How can a binder hold a site where backbone groups in need of hydrogen bonds lie among both greasy and polar side chains? This is the problem posed by a DUF4286 domain-containing protein from Bacteroidales, whose site combines beta strands, loops and a helix. All structures and outcomes here are a computer model's predictions, not laboratory measurements.

Target sequence: MIIFNTTYHADNARKDEFIGWLKESYIPTVLEHGLLQEPQLTRIFADNEEEGTSLSLQFKSPDTQALERWHEECGEALLAEMQKRFGDQVLGFSTLLEVIDL

Starting minibinder: SAYYLKVTVFFLPPNLVEKGVLIIVERWFLLYDEDSELSAEEQKEVAREDMKEFAKELRKKAKKYEDPKLNILVDQAQDFFESVLQ

This is the structural model for those sequences.
Amino acid sequence: MIIFNTTYHADNARKDEFIGWLKESYIPTVLEHGLLQEPQLTRIFADNEEEGTSLSLQFKSPDTQALERWHEECGEALLAEMQKRFGDQVLGFSTLLEVIDL
Amino acid sequence: SAYYLKVTVFFLPPNLVEKGVLIIVERWFLLYDEDSELSAEEQKEVAREDMKEFAKELRKKAKKYEDPKLNILVDQAQDFFESVLQ
Repeated sequence: MIIFNTTYHADNARKDEFIGWLKESYIPTVLEHGLLQEPQLTRIFADNEEEGTSLSLQFKSPDTQALERWHEECGEALLAEMQKRFGDQVLGFSTLLEVIDL
Repeated sequence: SAYYLKVTVFFLPPNLVEKGVLIIVERWFLLYDEDSELSAEEQKEVAREDMKEFAKELRKKAKKYEDPKLNILVDQAQDFFESVLQ
């Protein structure tokens, strides 16, 4: 089980619009595609909040192969749409986490 | 027996927004290898230096593409990386 985390930094002028787009378009599109599930969207507390808003969006993937397939079939198009809508007002980094059973 | 972290950074340079040029920079970090001759603490220090080099590369790109907001993201990625090593 893999967690796909993306940390976004959005200009404060656009943060509400970006969160809205994630909730109404990005996340529903990912869930309809079906390889990634269980979205979690959070705001990250940071010392530089006057410069922008930081968000974390996580999904669960069964394995790395499913995530790679998702990138090819869905993720690239969504990233291109994000870029078209928000341009330089949103940046991000993604990380992979492995779920360790307790 | 080896634990890795992949970091993928993406940004659209502000002076290339109309051209739709998306920059993606990614790197795999070895955080721990059971078979290493280095201690766990020594391996953490190697990983910190590796992340420092990655951050330096990204800050150069921030200057090259005139995108100072990338420095904020680099700071956040470094903070995340350190939290994983704790």

The binder's first strand pairs with the target's backbone at G92 and S94, and its second helix lies across the sheet. Each candidate makes substitutions in the reference, the best binder so far, and is compared with it.

Problem: How does K6->Y, in the binder's first strand, fare?

Solution: It ranks lower. The lysine rests against target L96, but the tyrosine candidate cannot be placed reliably, so contacts offer no explanation.

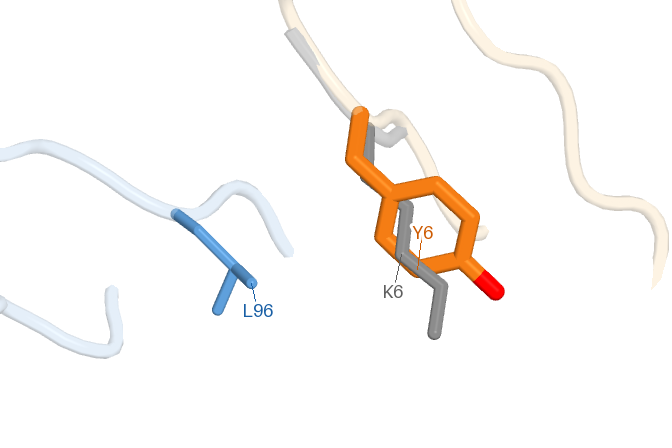
K6->Y beside target L96, with the old side chain gray, the new one orange and the target residue blue. Dashes in these pictures mark polar contacts in a single prediction; the text goes by what most predictions agree on, which may be fewer bonds.

Problem: What about K6->L?

Solution: This is also expected to be a weaker binder. Its position on the target is again uncertain, leaving the cause open. The starting design remains the reference.

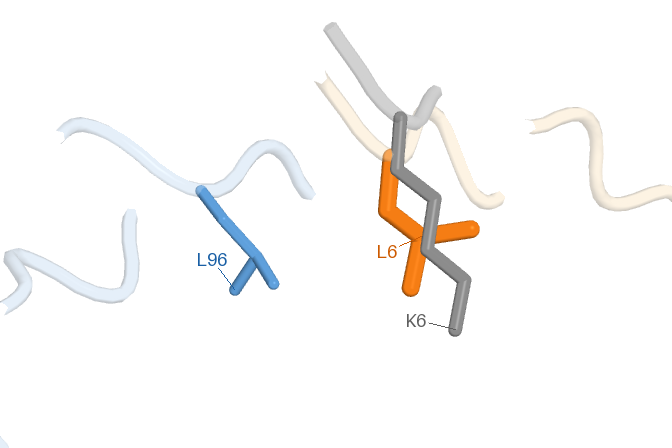
K6->L beside target L96.

Problem: What does F80->H do in the second helix?

Solution: It is predicted to boost binding greatly and becomes the reference. Histidine keeps phenylalanine's contacts with target F93 and T95 and adds a hydrogen bond to T95. A polar ring probably suits this meeting of aromatic and hydroxyl-bearing residues.

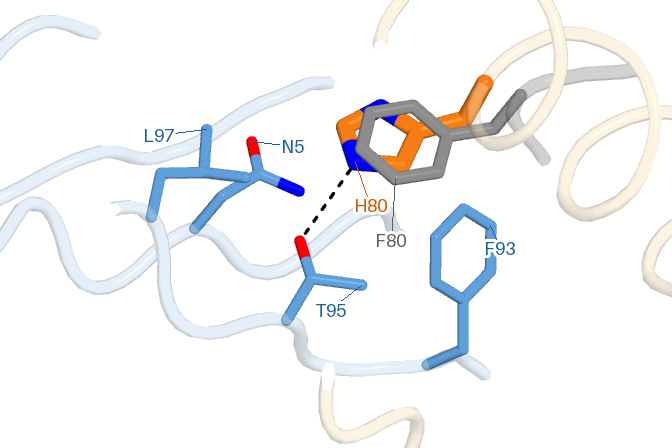
F80->H with target N5, F93, T95 and L97.

Problem: How does A77->L, one helical turn away, compare?

Solution: It ranks higher and is kept. Both side chains contact target F93, but the larger leucine plausibly covers more of that hydrophobic ring.

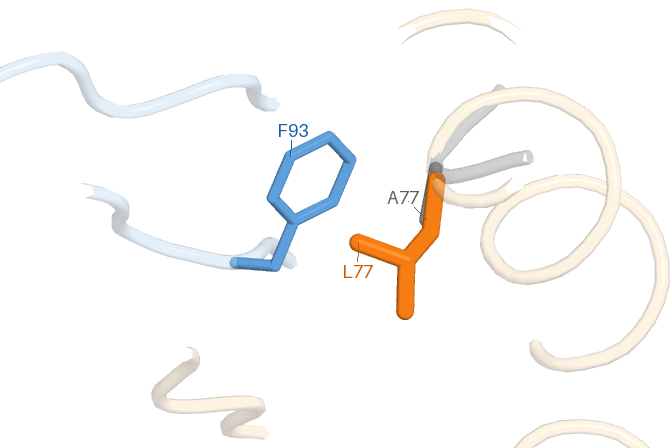
A77->L beside target F93.

Problem: What follows from P14->Y in a binder loop?

Solution: Predicted binding diminishes, so proline stays. Either residue lies against target D88. Tyrosine gains no new partner and may cost the loop some rigidity.

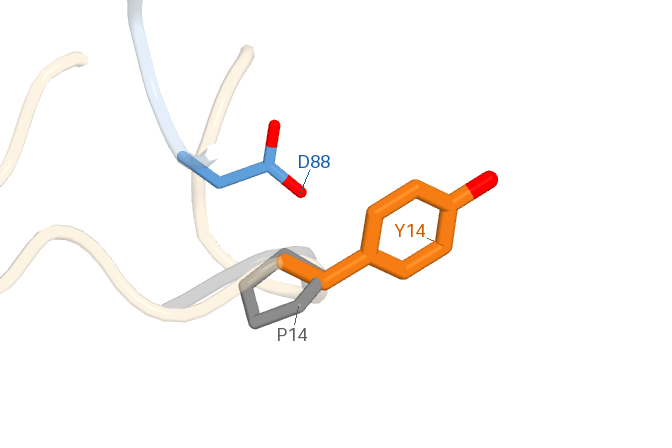
P14->Y beside target D88.

Problem: Where does V9->T, in the first strand, rank?

Solution: Lower than the reference. Valine sits against target F93, whereas threonine only grazes G92 and F93, and binder F10 loses its own F93 contact. The two side chains are similar in shape, suggesting that a hydroxyl is a poor replacement for a methyl here.

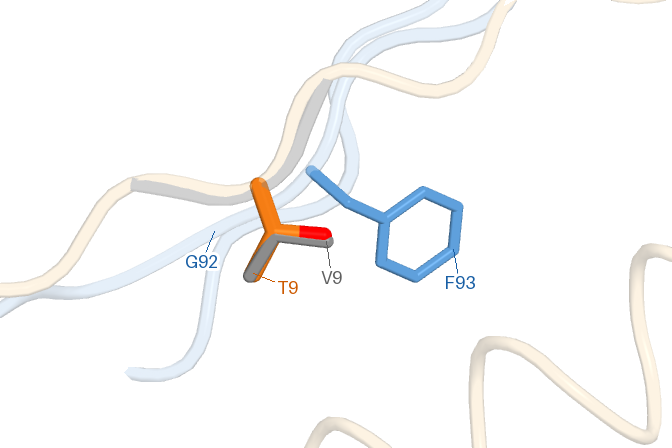
V9->T with target G92 and F93.

Problem: What is the effect of Q76->L in the second helix?

Solution: The candidate is expected to be a stronger binder and becomes the reference. Glutamine only skims target T7, S54 and F93, while leucine settles against S54. Closer packing may matter more here than polarity, even beside a serine.

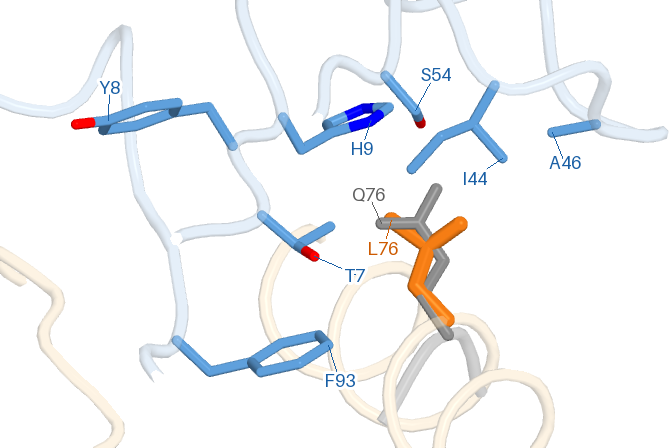
Q76->L among target residues including T7, H9, S54 and F93.

Problem: How does V7->Q in the first strand fare?

Solution: It ranks far lower. Valine lightly brushes target S94 and T95, whereas glutamine contacts T95 and hydrogen-bonds to it. Binder K6 and L76 also gain contacts with target L96 and H9, respectively, while binder L70 loses target L91. These changes do not readily explain so large a drop, though valine's preference for strands may matter.

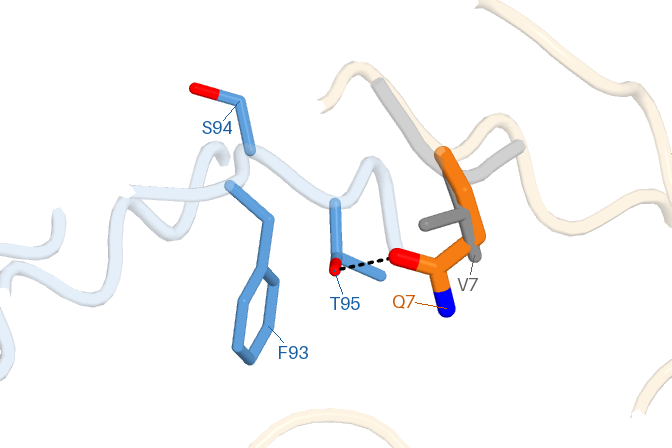
V7->Q with target F93, S94 and T95.

Problem: What happens with F10->M, further along that strand?

Solution: A much weaker binder is expected. Phenylalanine reaches target T6, Y8, L79, L91, G92 and F93. Methionine retains only the L79 contact and the backbone hydrogen bond to G92. The broad ring apparently fills the space between the target's sheet and helix as a slender chain cannot.

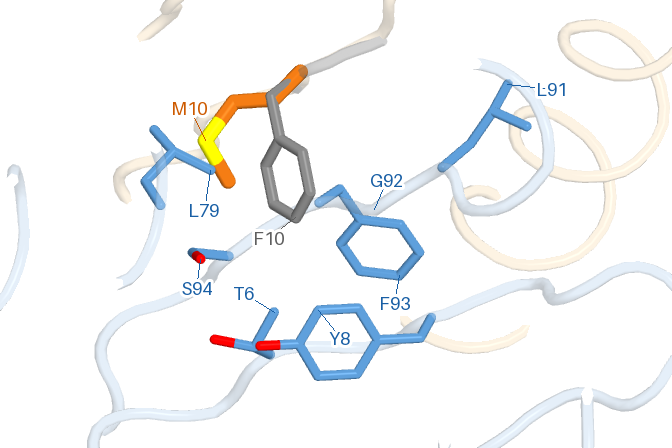
F10->M among target residues including T6, Y8, L79, L91 and F93.

Problem: How does K6->Y + T8->S + L12->T, spanning strand and loop, compare?

Solution: It ranks higher, and all three substitutions carry forward. Tyrosine lies against target L96, which lysine only grazes in the reference. Serine preserves the backbone hydrogen bond to target S94. Threonine adds target D88 to leucine's G87 contact, perhaps suiting that polar loop, and binder F10 gains target M82. No single substitution can take the credit, and K6->Y alone ranks lower in the starting design.

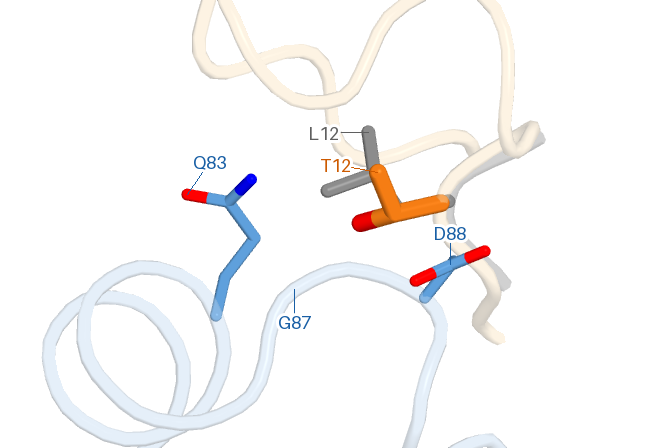
L12->T with target Q83, G87 and D88.

Problem: What comes of P13->A + V21->S + H80->S, in the loop and second helix?

Solution: The combination is predicted to diminish binding sharply. Binder position 13 loses a faint contact with target D88, and position 21 stays at the fringe of target Q83. At 80, serine keeps target F93 but loses both the packing and the hydrogen bond with T95. Binder T12 and G20 gain hydrogen bonds to target G87 and Q83, respectively, while binder V17 loses target D88. The loss at T95 is a plausible cause, but it is not isolated.

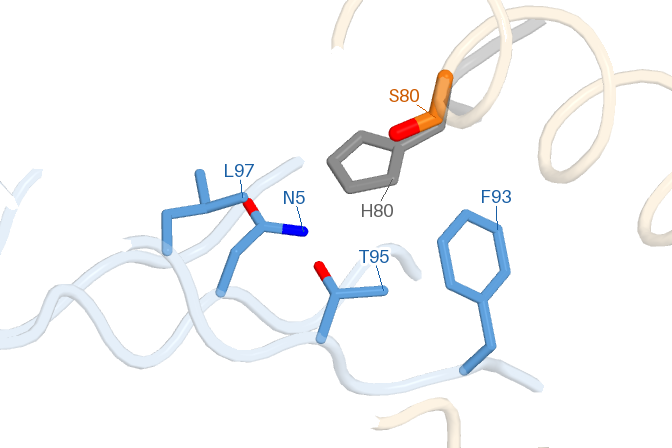
H80->S with target N5, F93, T95 and L97.

Problem: Where does L5->Y + G20->P + L70->F, across strand, loop and helix, rank?

Solution: Far below the reference. Tyrosine keeps leucine's contact with target T95, and proline, like glycine, hardly reaches target Q83. Phenylalanine loosens the contact with target L91, while binder V17 and L76 lose target D88 and S54, respectively. Extra bulk or a constrained loop may disturb the fit, but their effects cannot be separated.

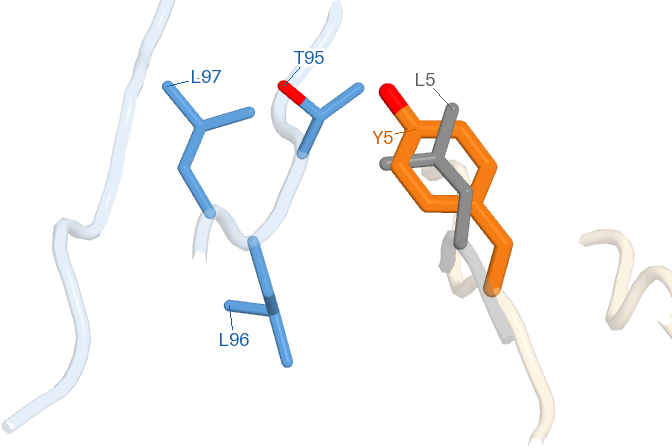
L5->Y with target T95, L96 and L97.

Problem: And L5->F + L22->M + L73->F, also in strand, loop and helix?

Solution: This too is expected to be a far weaker binder. Binder position 5 still meets target T95, and 22 still meets target L79 and Q83. Phenylalanine at 73 adds target T7 and H9 to leucine's partners L91, G92 and F93. However, binder K69 and L70 lose their packing against target L91, and binder I72 loses target H9. The larger ring may displace its helical neighbours, though the other substitutions could contribute.

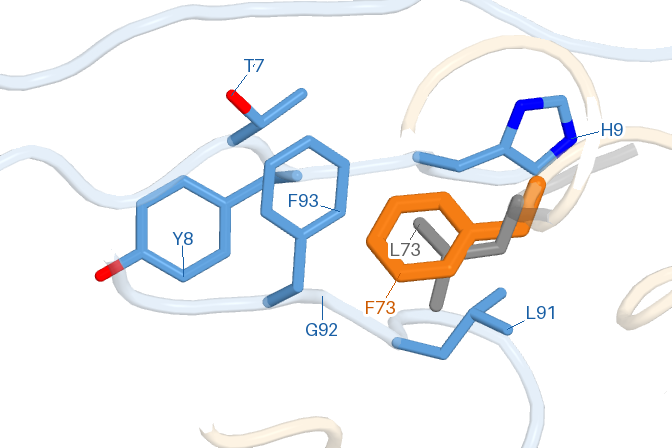
L73->F with target T7, Y8, H9, L91, G92 and F93.

Problem: What does Y6->E do in the first strand?

Solution: The ranking is essentially unchanged, and the reference keeps tyrosine. Glutamate only skims target S94, T95 and L96, suggesting that tyrosine's closer contact with L96 contributes little.

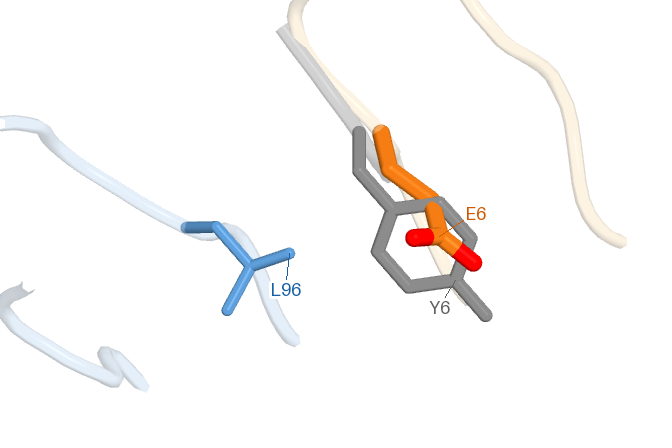
Y6->E beside target L96.

Problem: How does V17->P + L77->Q + V84->I, in the loop and second helix, fare?

Solution: It ranks lower. Proline gives up valine's contacts with target G87 and D88. Glutamine still meets target F93, though with a more polar side chain. Isoleucine makes firmer contact with target L97, and binder V7 gains target T95. These gains seem not to offset the changes at 17 and 77.

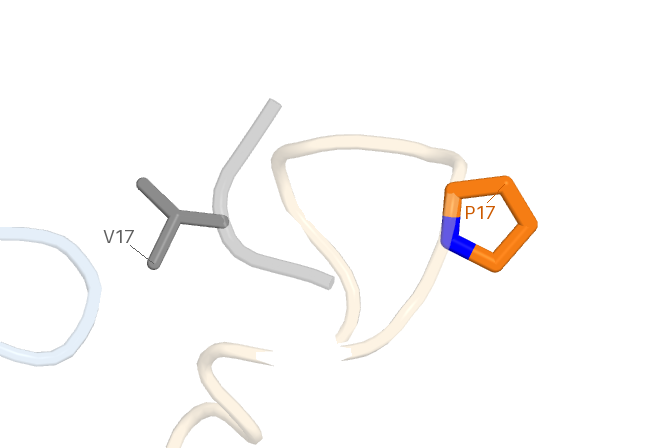
V17->P, with the old binder laid onto the new pose and no target residue near enough to draw.

Problem: What results from F10->T + T12->K + G20->H, in strand and loop?

Solution: Predicted binding falls steeply. Threonine at 10 keeps the backbone hydrogen bond to target G92 but loses all of the ring's packing. Lysine retains target G87 without D88, histidine finds no stable partner, and binder V17 also loses target D88. Removing the ring probably matters, given F10->M, although all three substitutions may contribute.

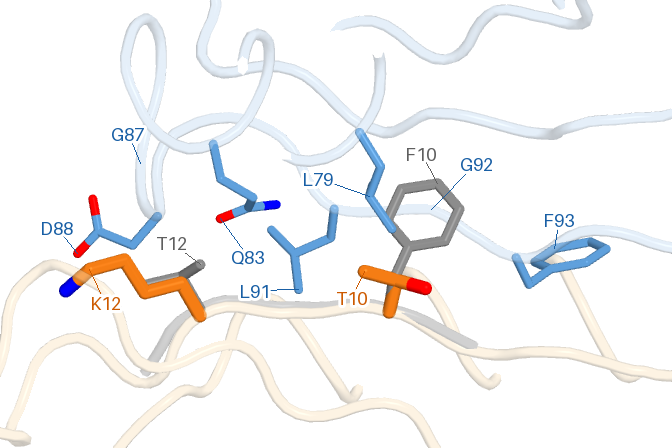
F10->T + T12->K among target residues including L79, G87, D88, L91 and F93.

The best design overall carries K6->Y + T8->S + L12->T + Q76->L + A77->L + F80->H. It ranks far higher than the start, and its interface is predicted with confidence.

Final sequence: SAYYLYVSVFFTPPNLVEKGVLIIVERWFLLYDEDSELSAEEQKEVAREDMKEFAKELRKKAKKYEDPKLNILVDLLQDHFESVLQ

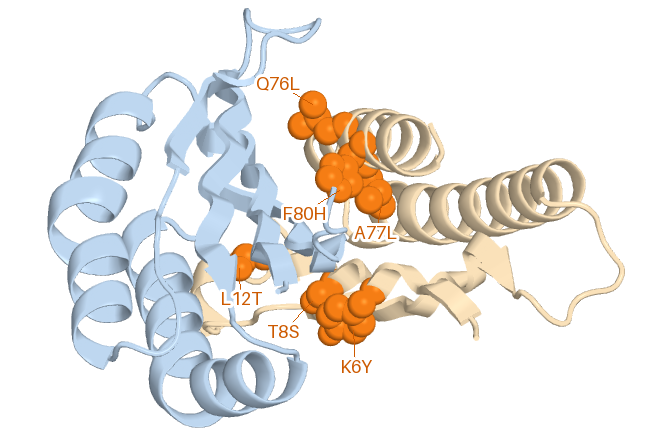
The whole final complex, with the target pale blue, the binder pale orange and side chains that differ from the start as orange spheres.

For this target, the predictions favor a binder strand whose positions 8 and 10 pair with the backbone of target S94 and G92. Phenylalanine at binder position 10 fills the space between sheet and helix, and valine is preferred to the polar alternatives tried at 7 and 9. Position 6 accepts tyrosine or glutamate in the final setting.

On the binder's helix, they favor leucine at 76 against target S54, leucines at 73 and 77 against target F93, and histidine at 80 to combine packing with a hydrogen bond to target T95. Binder K69 forms a modelled salt bridge with target D11, though no candidate tests its value.

The predictions argue against removing the rings at 10 and 80 and, less certainly, against aromatic bulk at 5, 70 and 73 or prolines at 17 and 20. An added contact or hydrogen bond is not enough by itself, since several candidates gain one and still rank lower.